The target is a DUF190 domain-containing protein from a Vulcanimicrobiota bacterium.

Target sequence: MTTHAQLMRVYLDEGDRFGDRPAYVALVERLRDAGVEGASVFKGIEGFGARRTVHAARVFDLSTDLPVVIEVIESREKIDAILPIVREVVAEGLVTLEELELLRLGSGARE

Starting minibinder sequence: DKYKVVVDANGELFEFDDEEIKDNTFSVKLEAGDYDITVYVRVNGKEKAFSFEHVIDENSSRTIEFIPFARFER

Predicted complex (target, then binder):
């Protein structure tokens, strides 16, 4: 019985745009259109440590945009098929992929 | 004009340069545990950092594949 899946997390900024829409909104819509059954969107509320976070968070990042994480759990084949969509919508961000074993209860990864 | 990435997992550093990164993709193998991970991507003196928490337990893959999306890519 095959119970493996891929967990994809897409990290981007809330203020990132795709066309005239927020990139994270566009991404969720595009993923749904591609047959992804579920995507969870998590927005950072406030994490202050950022002040000393690599000045890579820079003056420009003081625009107060919060990080957004989109999580998708699908088969490896589906994840591979939707990665081009992510590349198209997300100009600057990070994707992580990892294999996970699905529990029959679905009570696995919360947060 | 170097492409360099550093992954900081609970203070342990994993470094990747142009020769180790293929198609903007690299992997890190970690022991089981709870991690605070920061990924630093540097190209042409410009750097971005991504920070997040990650948990690896006995039932999880110990390998995480990273794909940074940035204009650094090409």
């Amino acid at each position: 019985m095959t119970t493996h899946a891929q967990l994809m997390r897409v990290y981007l900024d809330e203020g990132d745009r795709f066309g005239d829409r927020p990139a994270y909104v566009a991404l969720v819509e595009r993923l749904r259109d591609a047959g992804v059954e579920g995507a969870s969107v998590f927005k950072g509320i406030e994490g202050f440590g950022a002040r000393r976070t690599v000045h890579a968070a820079r003056v420009f990042d003081l625009s107060t945009d919060l990080p957004v994480v989109i999580e998708v759990i699908e088969s490896r084949e589906k994840i591979d098929a939707i990665l081009p969509i992510v590349r198209e919508v997300v100009a600057e961000g990070l994707v992580t992929l990892e294999e996970l074993e699905l529990l029959r209860l679905g009570s696995g990864a919360r947060e | 004009d170097k492409y360099k990435v550093v992954v900081d997992a609970n203070g342990e550093l994993f470094e990747f340069d142009d020769e180790e990164i293929k198609d903007n993709t690299f992997s890190v193998k970690l022991e089981a545990g709870d991690y605070d991970i920061t990924v630093y991507v540097r190209v042409n003196g410009k750097e971005k950092a991504f920070s997040f928490e990650h948990v690896i337990d006995e039932n999880s893959s110990r390998t995480i594949e990273f794909i940074p999306f940035a204009r650094f890519e090409r």

Every structure and outcome here is predicted by computer rather than measured.

The starting design is the first reference. How does it fare with K48R+E65D? Binder K48 forms a salt bridge with target E92, and binder E65 pairs its backbone with target L97.

Result: The variant ranks worse and is dropped. Both interactions survive, while R48 adds packing on target E92 and binder I67 reaches target L97, so the contacts do not explain the decline.

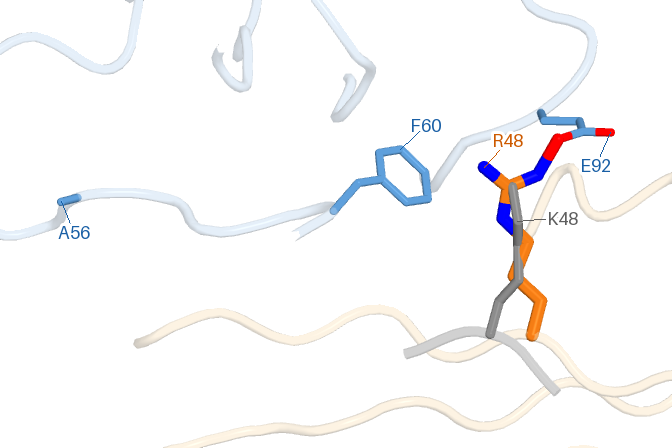
K48R near target A56, F60 and E92, with the old side chain gray, the new one orange and target residues blue. The close-ups each come from a single predicted structure, whose polar contacts are dashed; only those that persist from model to model count as bonds in the text.

What about E65K+F69H? Besides the backbone pairing at E65, this involves binder F69, which rests on target V86, R87, V90, G93 and V95 and hydrogen-bonds to the G93 backbone.

Result: It ranks far worse, and no reliable binding arrangement is predicted. Polar histidine may suit that largely hydrophobic patch poorly, though the two mutations are not separated here.

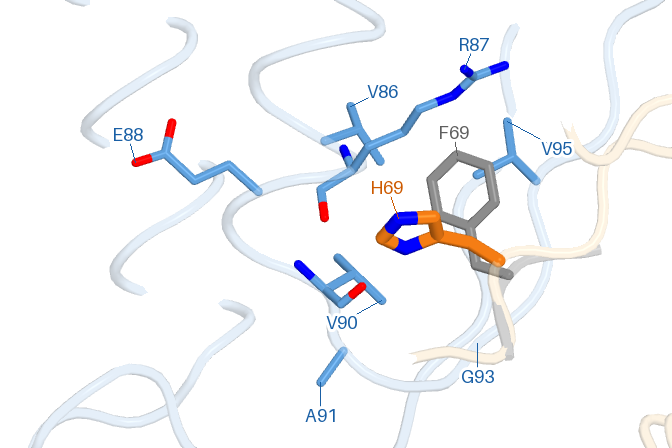
F69H with target V86, R87, V90, G93 and V95.

Binder F52 lies against target Y11, while binder E73, in a loop, has no lasting target contact. What does F52R+E73F do?

Result: This pair also ranks far worse, leaving the model unsure where the binder sits. Replacing an aromatic partner for target Y11 with a charged one is a plausible cause, but E73F could contribute.

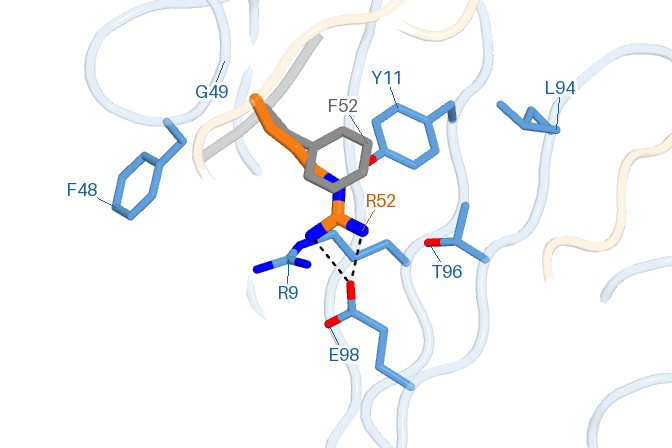
F52R with target R9, Y11, T96 and E98.

How does S51A+F69L+F72N compare? Binder F69 covers the patch around target V90 and V95, whereas S51 and F72 make no consistent contact.

Result: The variant ranks better and becomes the reference. L69 keeps target V90, G93, V95 and the backbone bond but leaves V86 and R87, and binder I67 gains target L97. A51 and N72 stay clear of the target. The patch evidently accepts a smaller hydrophobic side chain, although no single mutation can take the credit.

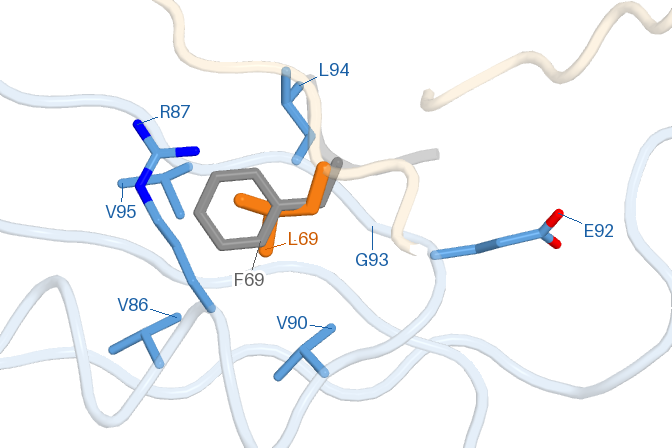
F69L with target V86, R87, V90, G93 and V95.

In this reference, binder K46 forms a salt bridge with target E92. What follows from K46R?

Result: The ranking is about the same, so K46 stays. R46 holds no regular contact with the target, which suggests that this salt bridge matters little.

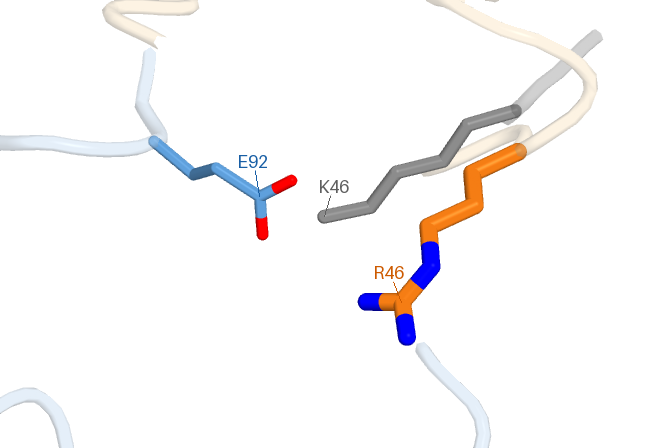
K46R with target E92.

Binder P68 only grazes target G93 and L94. What is the effect of P68L?

Result: It ranks better, and L68 joins the reference. The contacts offer no explanation, since leucine grazes the same residues and binder I67 loses target L97. Proline is constrained and lacks a backbone NH, so leucine may better suit this binder strand, which pairs with a target strand.

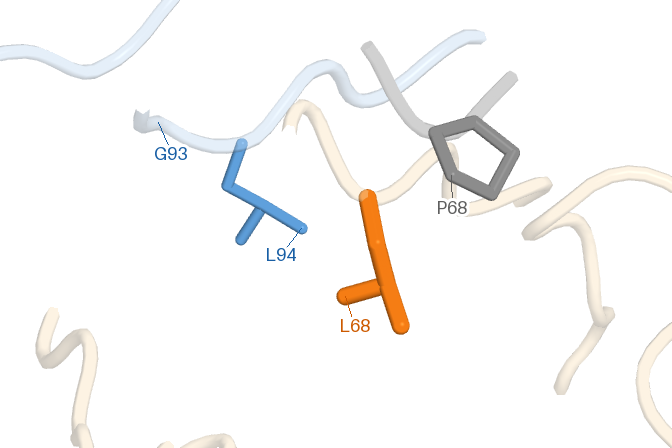
P68L with target G93 and L94.

How does E53N+I64E fare? Binder E53 touches target G47, and binder I64 packs against target T96.

Result: The pair ranks far worse. N53 loses its contact, E64 sits close to the negative charge of target E98, and binder R71 loses a hydrogen bond to the target E88 backbone. Trading hydrophobic packing for charge repulsion is the likeliest cost.

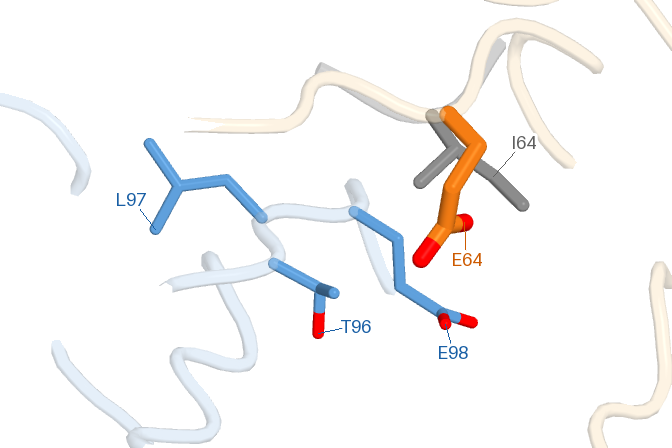
I64E with target T96, L97 and E98.

Binder Y40 contacts target A57, binder F50 contacts target Y11, G93 and L94, and binder F52 also meets Y11. What happens with Y40L+F50L+F52N?

Result: The design ranks worse, and the binder shifts. L40 loses its contact, L50 keeps only target L94, and N52 merely brushes target Y11. Binder A51 now touches Y11, and binder E53 gains a salt bridge with target R9 but nears target E98. Binder H54 loses its bond to E98, and binder R71 its contacts with target E88 and A91. Reduced aromatic cover of Y11 probably contributes.

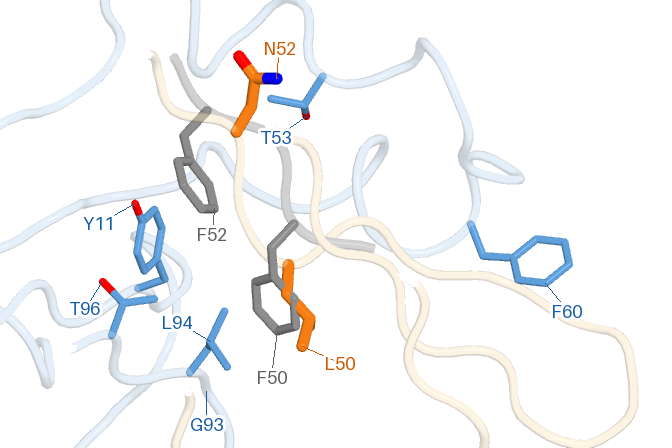
F50L+F52N with target Y11, G93, L94 and T96.

What about E65K+A70M+R71K? Binder E65 now has a salt bridge with target R76 as well as contacts with L97. Binder A70 skims target A91, and binder R71 packs on A91 and bonds to the backbones of target E88 and A91.

Result: The ranking is essentially unchanged despite a shift in position, and the reference stays. K65 keeps target L97 but not R76, M70 skims target A91 and E92, and K71 holds A91 while bonding to the target R87 backbone instead of E88. The R76 salt bridge looks dispensable, and F69H becomes the stronger suspect in E65K+F69H.

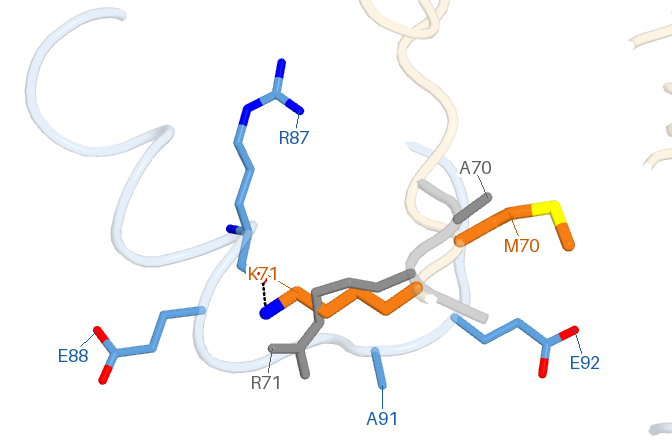
A70M+R71K with target R87, E88, A91 and E92.

Binder E53 touches target G47, binder F66 rests on target L94 and T96, and binder I67 rests on target L83 and V95 while pairing with the V95 backbone. How does E53R+F66H+I67A rank?

Result: Far worse, with no dependable placement on the target. F66H adds polarity and I67A removes hydrophobic bulk, which together probably undermine packing along the paired strands. The role of E53R is unresolved.

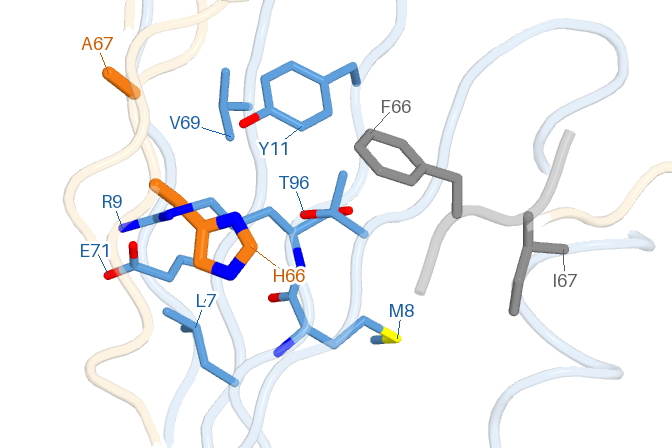
F66H+I67A overlaid on the reference's pose, with target L7, R9, Y11 and T96.

What does A49V+E73M do? Binder A49 lightly touches target R58, V59 and F60, and binder E73 has no stable contact.

Result: The variant ranks far better and becomes the reference. The binder repositions, V49 makes no lasting contact, and M73 packs against target E92. Binder R62 gains a salt bridge with target E98, while binder R71 and N72 gain bonds to the backbones of target R87 and A91, respectively. Removing a negative charge near E92 may let the loop settle, and valine may stabilize the binder's strand, but neither mutation is tested alone.

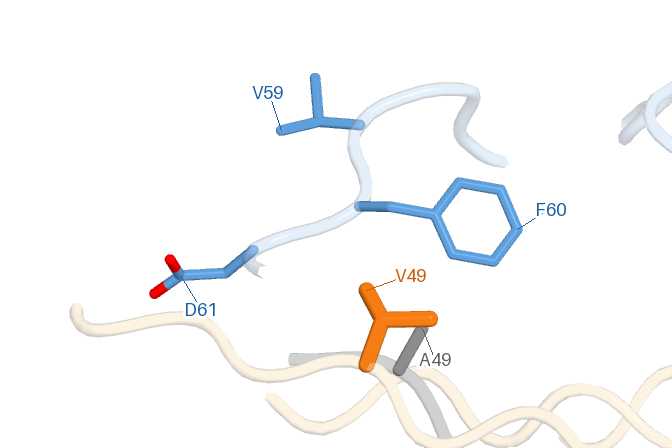
A49V with target V59, F60 and D61.

Binder E53 now has no persistent target contact. What comes of E53Q?

Result: It ranks about level and is not kept. Q53 also stays off the target, so charge here seems unimportant. This points further toward the other mutations in the earlier variants involving position 53.

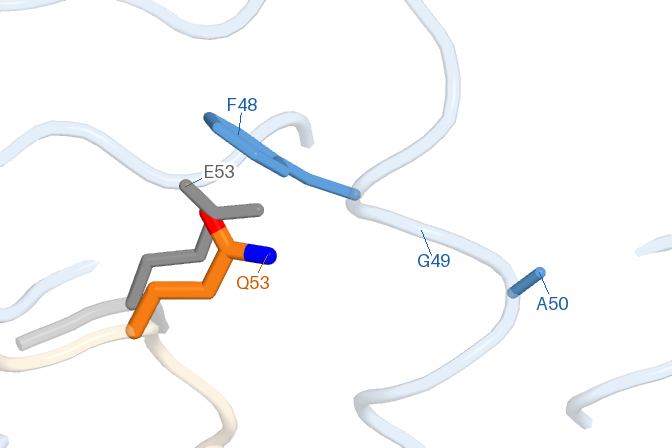
E53Q with target F48, G49 and A50.

How does F52S+E65F+M73I compare? Binder F52 meets target Y11, binder E65 engages target R76 and L97, and binder M73 lies on target E92.

Result: It ranks far worse, with the binder displaced. S52 still touches target Y11, F65 keeps only the backbone bond to target L97, and I73 loses target E92. Binder H54 gains packing on target R9, but binder K48, I64 and N72 lose interactions with target E92, T96 and A91, respectively. The cost may be spread across several weakened sites.

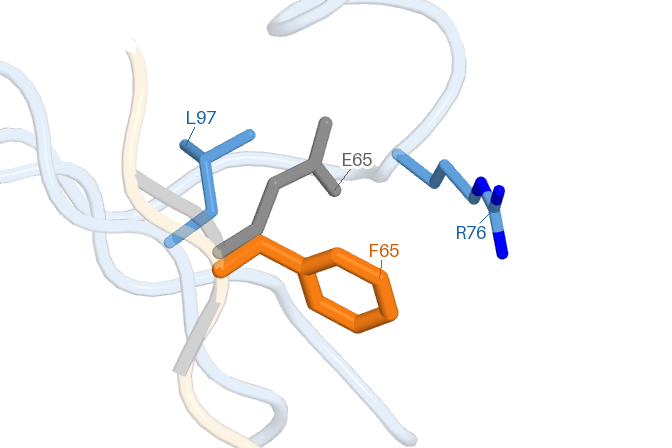
E65F with target R76 and L97.

Binder A51 has no regular contact, and binder E65 has its salt bridge to target R76 and its hold on L97. What about A51N+E65Q?

Result: The ranking hardly moves, and the reference is retained. N51 brushes target R58, and Q65 keeps both packing and backbone pairing with target L97. The salt bridges from binder 65 to target R76 and from binder R62 to target E98 disappear, suggesting neither is essential.

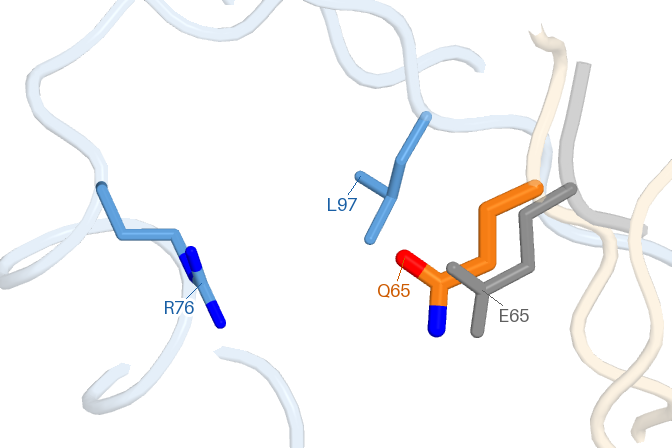
E65Q with target R76 and L97.

What is the effect of R71E? Binder R71 bonds to the backbones of target R87, E88 and A91 and packs against A91.

Result: This mutation ranks worse and shifts the binder. E71 keeps only the A91 backbone bond and lies near the like charge of target E92. Binder N72 loses target A91 and binder R62 its salt bridge, though binder I67 gains target L97. Arginine and lysine can both donate hydrogen bonds to carbonyls at the end of the target helix. Glutamate cannot, and probably adds repulsion.

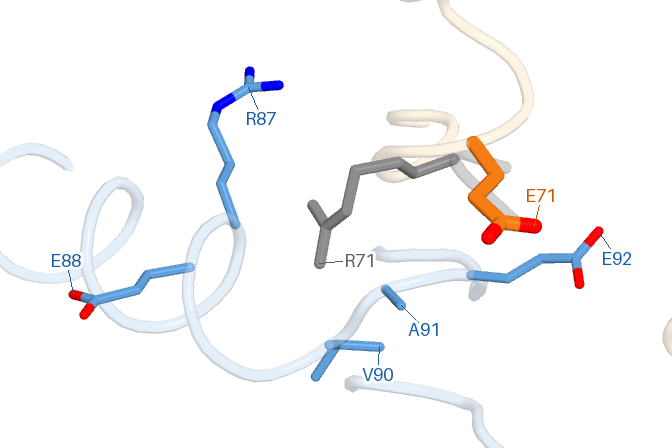
R71E with target R87, E88, A91 and E92.

Binder H54 hydrogen-bonds to target R9 and E98, binder I67 sits on target L83 and V95, and binder L69 covers target R87, V90, G93 and V95. How does H54Y+I67M+L69K fare?

Result: The variant ranks far worse, and the binder moves. Y54 packs on target R9, T96 and E98 but bonds only to E98, and M67 adds target L97. K69 keeps V90 and the G93 backbone bond but leaves V95 for target A91 and E92. Binder V39 loses target L94, R62 its salt bridge and E65 its packing on target L97. A charge in the hydrophobic patch is a likely cause, though it is not isolated.

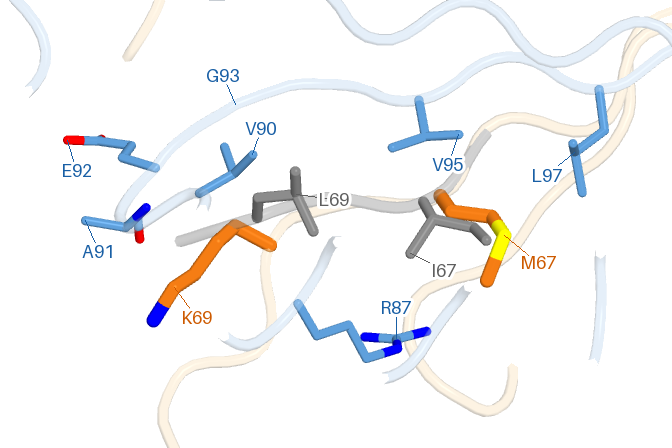
I67M+L69K with target R87, V90, A91, E92, V95 and L97.

The best design overall comes from the A49V+E73M variant, which also carries S51A+F69L+F72N and P68L. It ranks far better than the start, with a confidently predicted interface.

Final sequence: DKYKVVVDANGELFEFDDEEIKDNTFSVKLEAGDYDITVYVRVNGKEKVFAFEHVIDENSSRTIEFILLARNMR

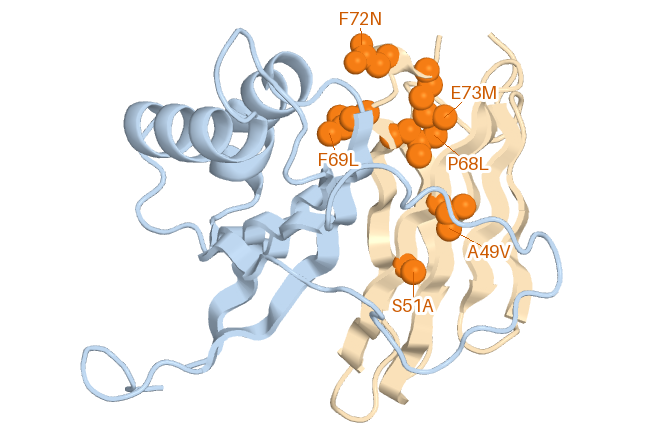
The final complex, with the target pale blue, the binder pale orange and side chains that differ from the start as orange spheres.

The predictions favor a binder strand whose positions 65, 67 and 69 pair with the backbones of target L97, V95 and G93. They favor hydrophobic side chains around it: binder I64 and F66 over target T96 and L94, I67 against target L83 and V95, and L69 by target V90, with leucine preferred to proline at binder 68. On the neighboring strand, they favor aromatic F50 and F52 over target Y11, and the best design keeps H54 bonded to target R9 and E98. In the loop, they favor a positive hydrogen-bond donor at binder 71, with N72 and M73 lying against target A91 and E92.

Several salt bridges appear optional. The changes to avoid are negative charges near target E92 or E98, polar or charged residues at the hydrophobic positions, and smaller side chains at binder 50, 52 or 67, although much of this evidence comes from combined mutations.